# Tuning a minibinder against the ferric uptake regulation protein

The target was the bacterial ferric uptake regulation protein.

Target sequence: MLRGYIAQKKLKSSRQRDEIARIFFSMKGHVNLDELYRQAARVNPRIGYTTVYRTLKLLTECGMAVERKFADGQARYENVDQGEHHDHLICLSCGKILEFTDDRIEKMQEEIAARHHFAIKDHRLEIYGACADCLKKEKNSPSPPLGKGGYRGICR

Starting binder sequence: MRVVLLLKSPRYVLLRVEDNIFLLYNPDRKRLQVYGPDEPVEYRVEDGVLIVRFVRSGKTVRIRL

Computed backbone of the complex, before any changes:
């Protein structure tokens, strides 16, 4: 009877682990634990937060996920199939990461490297600022317009 | 040997073998990556079928791409 319970729990946990891994590999970019949990819970509400954490740890330990800490101090995970580089816009207010690729940036990097007789192996471009949602929250807050906080024309 | 298809897309096929071995196949690059315990493999693609042989066990997995 006890072995039957453990076998059933292991089968259920393995199925949930497979679901979480599939969801993780379907997601693009850098994913934190909370984002992965929310997506997993949408697919299967019985999936617990600890199961998501343990699965993500397993994927990282086996090399399927790469953990990266960005300058905001949060750990995020990227699946290895996204191995082609993406550049990053990072919101310092909410921690949102927007991924982009622009061929013009790639060409400029190649041109700069050629001028210096440099062989490019890799690069990293991270741009820090505020996302559109955070900028909208700033617009909805009272703030002095430019020049309200002081006299611009006449200083006394 | 237990094989679970986790995800199939135009860019890759993701599989789990047993408990802890993951296979990630990229058809555009014809590249198989193996993750988990150190498991040497040989692989080929014939007629749209990925064939993976695990060198230690001699077992073979066949997956239609």
């Amino acid at each position: 009877m006890l072995r039957g319970y453990i076998a059933q729990k292991k089968l259920k946990s393995s199925r949930q682990r497979d679901e979480i891994a599939r969801i993780f590999f379907s997601m693009k970019g850098h994913v934190n634990l909370d984002e992965l949990y929310r997506q997993a819970a949408r697919v299967n509400p019985r999936i617990g937060y600890t199961t998501v954490y343990r699965t993500l740890k397993l994927l990282t330990e086996c090399g399927m996920a790469v953990e990266r800490k960005f300058a905001d101090g949060q750990a995020r995970y990227e699946n290895v199939d996204q191995g082609e580089h993406h550049d990053h816009l990072i919101c310092l207010s909410c921690g949102k990461i927007l991924e982009f690729t622009d061929d013009r940036i790639e060409k400029m990097q190649e041109e700069i490297a050629a001028r210096h007789h440099f062989a490019i192996k890799d690069h990293r471009l991270e741009i820090y600022g505020a996302c559109a949602d955070c900028l909208k929250k700033e617009k909805n807050s009272p703030s002095p317009p430019l020049g309200k906080g002081g006299y611009r024309g006449i200083c006394r | 040997m237990r094989v679970v298809l986790l995800l199939k897309s135009p860019r890759y096929v993701l599989l789990r073998v047993e408990d802890n071995i993951f296979l990630l196949y990229n058809p555009d690059r014809k590249r198989l990556q193996v993750y988990g315990p150190d498991e040497p493999v040989e692989y080929r693609v014939e007629d749209g079928v990925l064939i993976v042989r695990f060198v230690r066990s001699g077992k073979t997995v066949r997956i239609r791409l």

All structures and binding outcomes described here were predicted by computation, and none was measured.

## Mutant 1: L6F and F22V

When L6F and F22V were modeled on the starting design, the first reference, the predicted complex was destabilized. The binder's L6, on strand 1, had rested against target D18, and its F22, on strand 3, against target L59, C62 and M64. The mutant could not be placed reliably. Valine may have been too short for that hydrophobic patch, but neither edit was tested alone.

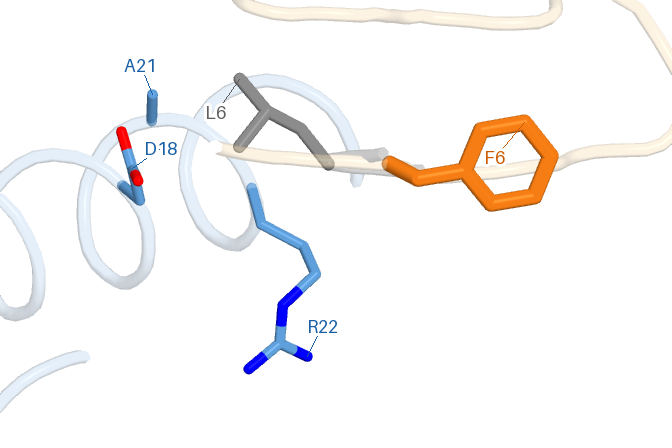
L6F near target D18, A21 and R22, overlaid on the earlier pose, with the old side chain gray, the new one orange and target residues blue. In every panel, a dashed line is a polar contact in that particular model; the text counts only contacts that most of the models share.

## Mutant 2: R16E and L24A

In predicted binding, R16E with L24A made the binder inferior to the reference. The binder's R16, on strand 2, had formed a salt bridge with target D18, while its L24, on strand 3, had touched target D81. No dependable arrangement emerged. The charge reversal, the lost bulk or both could have been responsible.

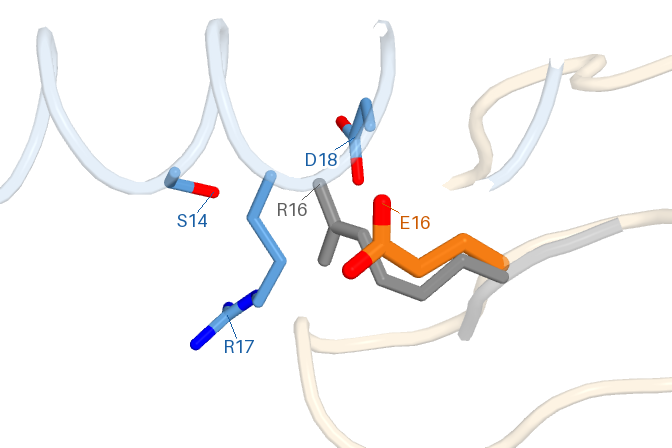
R16E, overlaid on the earlier pose, beside target S14, R17 and D18.

## Mutant 3: R29K

Built from the reference, the R29K mutant was computed to bind neither more strongly nor more weakly, and was not kept. The binder's loop residue R29 had formed a salt bridge with target E84. Lysine preserved the positive charge, but the mutant's placement was too uncertain to show whether the bridge survived.

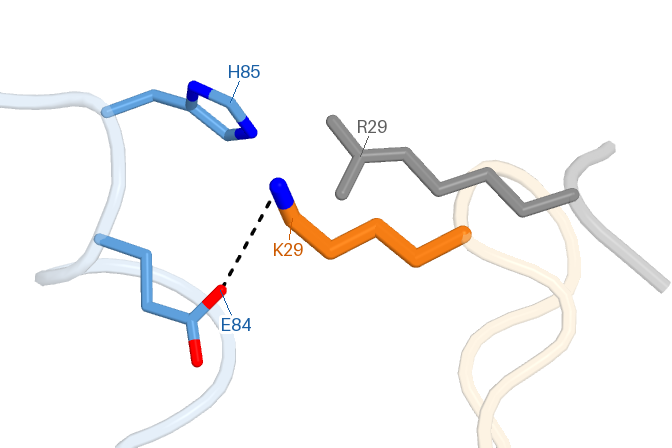
R29K beside target E84 and H85.

## Mutant 4: R16E

The R16E mutant was predicted to bind worse than the reference, and gave no trustworthy pose. The binder's arginine had paired with target D18 despite lying near the positively charged target R17. Glutamate might seem a good partner for that neighbor, but the result suggested that complementing the aspartate mattered more.

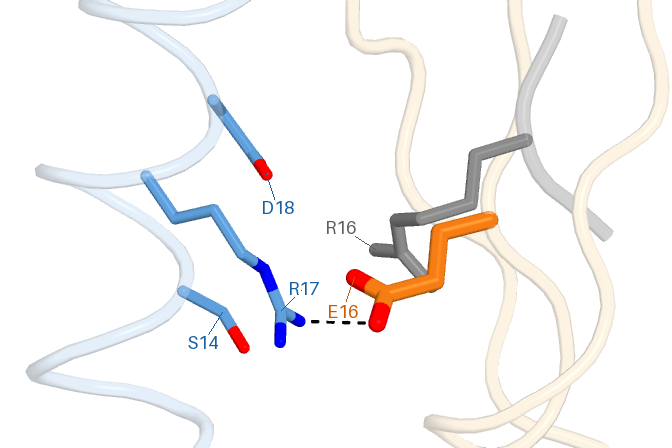
R16E with target S14, R17 and D18.

## Mutant 5: Y12N and R29N

Checked in silico, Y12N with R29N looked like a wash, and the reference stayed. On strand 2, the binder's Y12 had hydrogen-bonded to the backbone of target F25 and touched target D81. Asparagine kept the latter contact and hydrogen-bonded to the aspartate instead.

The binder's N29 had no stable partner, so the bridge to target E84 seemed dispensable or compensated for. Elsewhere, binder F22 gained contact with target L58, and binder L7 left target R22.

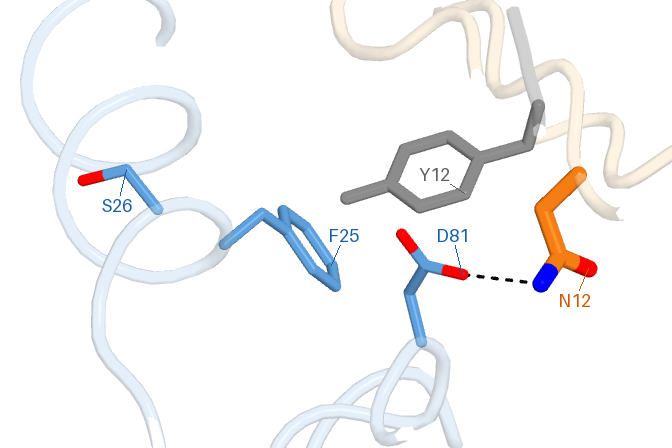
Y12N among target F25, S26 and D81.

## Mutant 6: L24M

When L24M was modeled, the predicted complex was greatly stabilized, and this mutant became the reference. The binder's leucine had lain against the charged target D81, whereas methionine reached target F25 and V80. Its flexible, unbranched chain plausibly suited these nonpolar partners. Binder R11 also gained a salt bridge with target D81, while binder L7 lost contact with target R22.

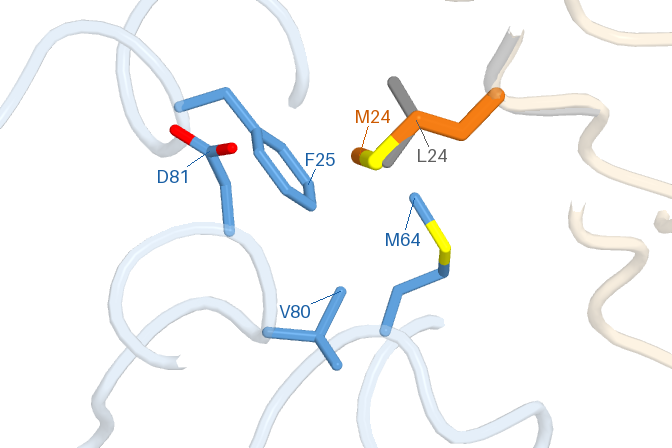
L24M with target F25, M64, V80 and D81, the old binder overlaid on the new pose.

## Mutant 7: Y35Q and G36M

In expected binding, Y35Q with G36M left the binder far inferior to the reference. On strand 4, the binder's Y35 had covered target G63, M64 and V80, and in the adjoining loop its G36 had shared a backbone hydrogen bond with target C62. The mutant's position was unresolved. Removing the aromatic ring may have cost packing, and replacing glycine may have strained the loop, but these effects could not be separated.

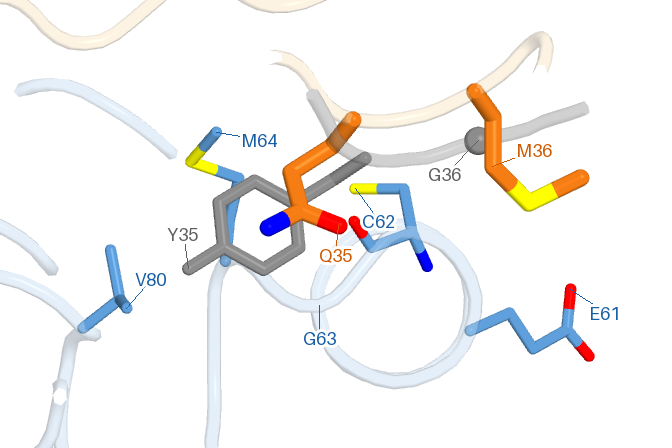
Y35Q and G36M near target E61, C62, G63, M64 and V80.

## Mutant 8: L14V

The L14V mutant, built from the reference, was predicted to be the stronger binder and was carried forward. On strand 2, the binder's leucine had touched target F25 and M64, and valine kept only the latter.

The binder shifted, gaining a backbone hydrogen bond between its L5 and target R22, while its L7 met target D81 and its S9 hydrogen-bonded to that aspartate. In exchange, binder R11 lost its salt bridge, binder F22 left target L59, and binder M24 left target F25. The smaller side chain may have let strand 1 settle closer to the target.

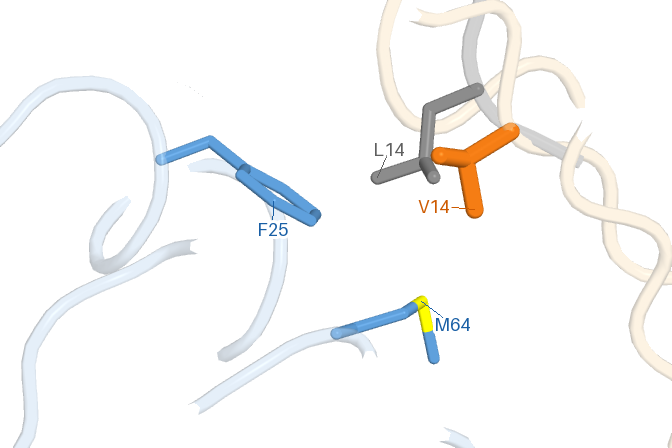
L14V beside target F25 and M64.

## Mutant 9: S9A

The S9A mutant was expected to bind far worse than the reference. On strand 1, the binder's serine had hydrogen-bonded to target D81, whereas alanine, lacking the hydroxyl, made no lasting contact. Binder Y35 also gave up its hydrogen bond and packing with target E61 for contact with target G63 and M64. The serine's bond probably helped hold the wider interface in place.

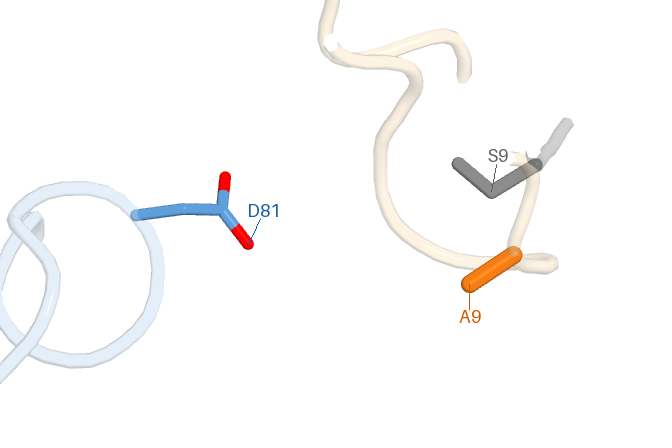
S9A next to target D81.

## Mutant 10: S9Q and R16K

Checked in silico, S9Q with R16K looked like a major downgrade, with no credible binding geometry. The binder's S9 had bonded to target D81, and its R16 to target D18. Although polarity and charge were preserved, glutamine is longer than serine, and lysine lacks arginine's broad, flat hydrogen-bonding group. Either change of shape could have disturbed the fit.

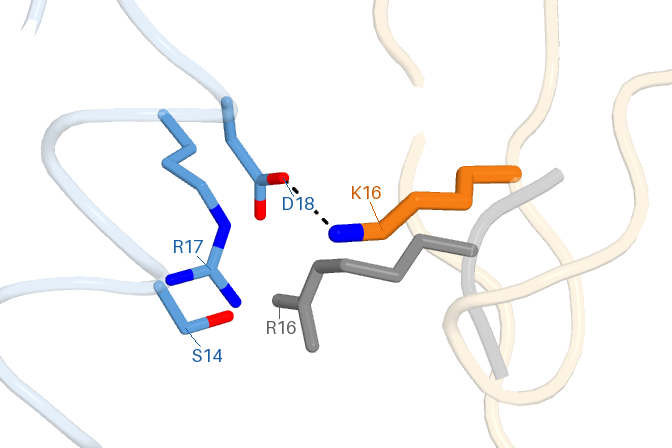
R16K near target S14, R17 and D18.

## Mutant 11: L5Y

When L5Y was modeled, the predicted stability of the complex was essentially unaffected, so leucine stayed. This strand 1 position hydrogen-bonded to target R22 both before and after the edit, and binder L6 added contact with target A21. The bond used the binder's backbone, which likely explained the tolerance for a different side chain.

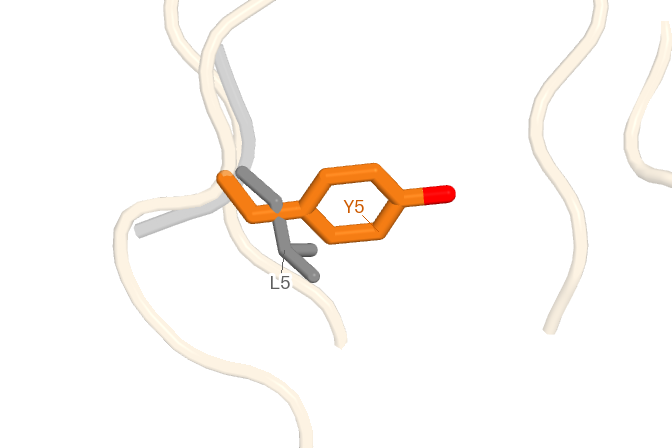
L5Y, with no target residue near enough to draw.

## Mutant 12: L6F and Y12Q

In computed binding, L6F with Y12Q made the binder far inferior to the reference. Phenylalanine at binder position 6 kept contact with target D18 and added target A21. Binder Y12 had touched target V80 and D81, but glutamine retained only the valine.

The pose moved, bringing binder V14 against target F25 and breaking the backbone bond from binder L5 to target R22. The added packing apparently did not repay the losses, though neither edit could be blamed individually.

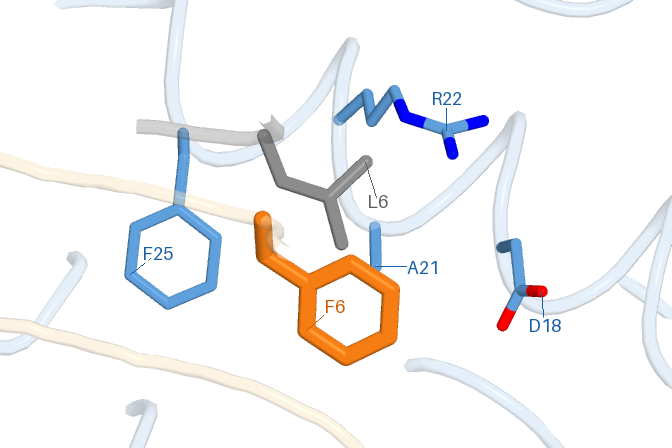
L6F among target D18, A21, R22 and F25.

## Mutant 13: R11E

Made from the reference, the R11E mutant was predicted to be much the weaker binder. The binder's loop arginine had leaned on target D81, while glutamate found no steady partner. As the binder moved, its L7 and S9 also lost target D81, and its Y12 lost target V80.

New packing of binder V4 and L6 against target D18 and A21, respectively, and a hydrogen bond from binder R16 to target S14 did not compensate. Repulsion between the glutamate and target D81 probably pushed the loop away.

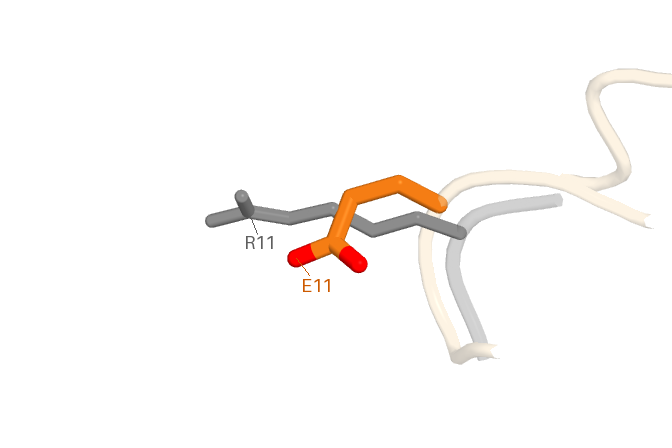
R11E, with the old binder overlaid on the new pose and no target residue within drawing range.

## Mutant 14: F22R

The F22R mutant was computed to bind far worse than the reference, and no reliable complex formed. The binder's phenylalanine had nestled against target L58, C62 and M64. Burying a charge among such nonpolar side chains is costly, which probably made arginine a poor substitute for the ring.

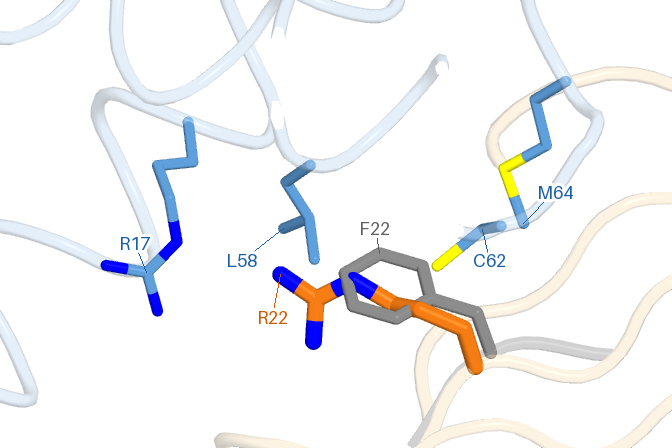
F22R near target R17, L58, C62 and M64.

## Mutant 15: R11N

Checked in silico, R11N looked like an even trade and was not adopted. The pose shifted, and where the binder's arginine had rested against target D81, asparagine hydrogen-bonded to that residue's backbone. Taken with R11E, this suggested that the loop position could do without a positive charge but tolerated a negative one poorly.

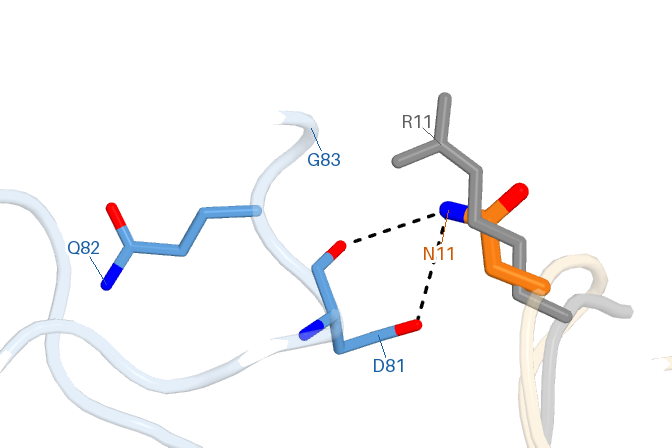
R11N alongside target D81, Q82 and G83.

## Mutant 16: R16L and Y35M

When R16L and Y35M were modeled, the predicted complex was greatly destabilized relative to the reference. Binder L16 still touched target D18 but could form no salt bridge. Binder Y35 had contacted target L58, E61 and C62, hydrogen-bonding to the glutamate, whereas methionine reached only the cysteine.

In the shifted pose, binder R2 bridged to target D18, binder L6 moved from there to target A21 and F25, and binder L5 lost its bond to target R22. Each edit removed a polar interaction, so both may have contributed.

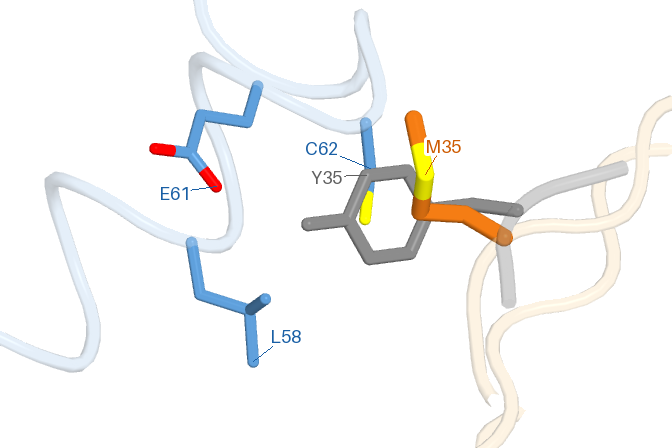
Y35M beside target L58, E61 and C62.

## Mutant 17: Y35R

In predicted binding, Y35R made the binder inferior to the reference. Arginine might have paired with target E61, yet it touched only target C62, forfeiting the tyrosine's hydrogen bond and its packing against target L58 and E61. Binder V4 gained contact with target D18. The site seemed to prefer a hydroxyl-bearing ring to a flexible, charged chain.

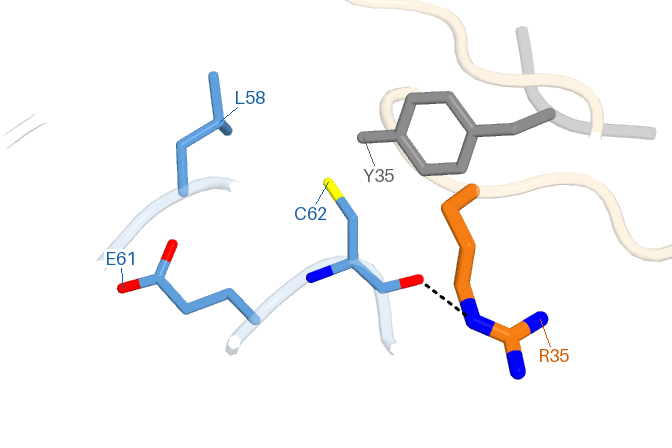
Y35R with target L58, E61 and C62.

## Mutant 18: Y12M

Built from the reference, the Y12M mutant was expected to be the weaker binder. The binder's tyrosine had sat against target V80 and D81, which methionine only grazed. Methionine offered neither the ring's broad surface nor the hydrogen bond that asparagine had made in mutant 5, which may explain the loss.

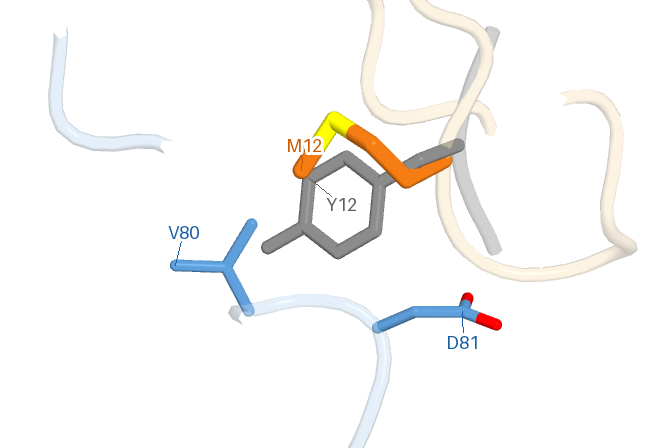
Y12M next to target V80 and D81.

## Mutant 19: L7H and D28P

The mutant with L7H and D28P was predicted to bind better and became the reference. On strand 1, the binder's histidine preserved leucine's contacts with target F25 and D81 and added a hydrogen bond to the aspartate. Binder R11 also regained its salt bridge there.

Binder position 28, in a loop, had no consistent target contact before or after. The histidine offered the more visible explanation, but proline may have helped by stiffening the loop, and the edits were not tested apart.

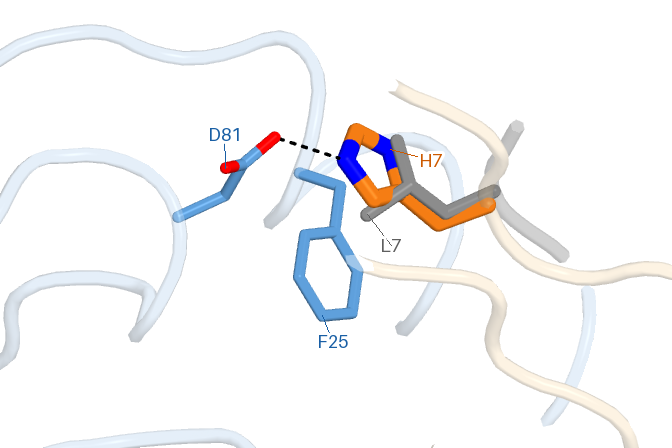
L7H beside target F25 and D81.

## What the target wants from a binder

The best design was mutant 19, which carried L7H, L14V, L24M and D28P and was predicted to bind far better than the start.

Final binder sequence: MRVVLLHKSPRYVVLRVEDNIFLMYNPPRKRLQVYGPDEPVEYRVEDGVLIVRFVRSGKTVRIRL

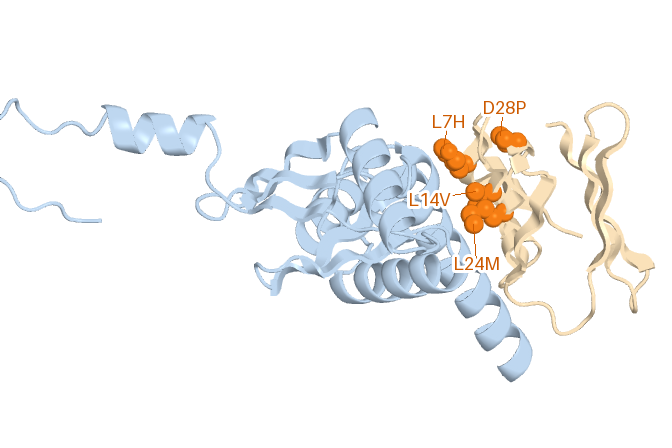
The final complex, with the target pale blue, the binder pale orange and side chains that differ from the start as orange spheres.

The predictions favored surrounding target D81 with polar partners. The binder's H7 and S9 supplied hydrogen bonds, its R11 a salt bridge, and its Y12 a ring that also covered target V80. Asparagine was tolerated at binder position 11. At a second acidic site, target D18, they favored the binder's R16, while the backbones of binder L5 and D19 bonded to target R22 and R17, respectively.

On the target's nonpolar surface, the predictions favored close fit over sheer bulk. The binder's aromatic F22 covered target L58, C62 and M64, and its Y35 combined packing with a hydrogen bond to target E61. Its small V14 and flexible M24, both finally touching target M64, each outperformed leucine.

The single edits to avoid were glutamate at binder position 11 or 16, alanine at 9, methionine at 12, and arginine in place of the ring at 22 or 35.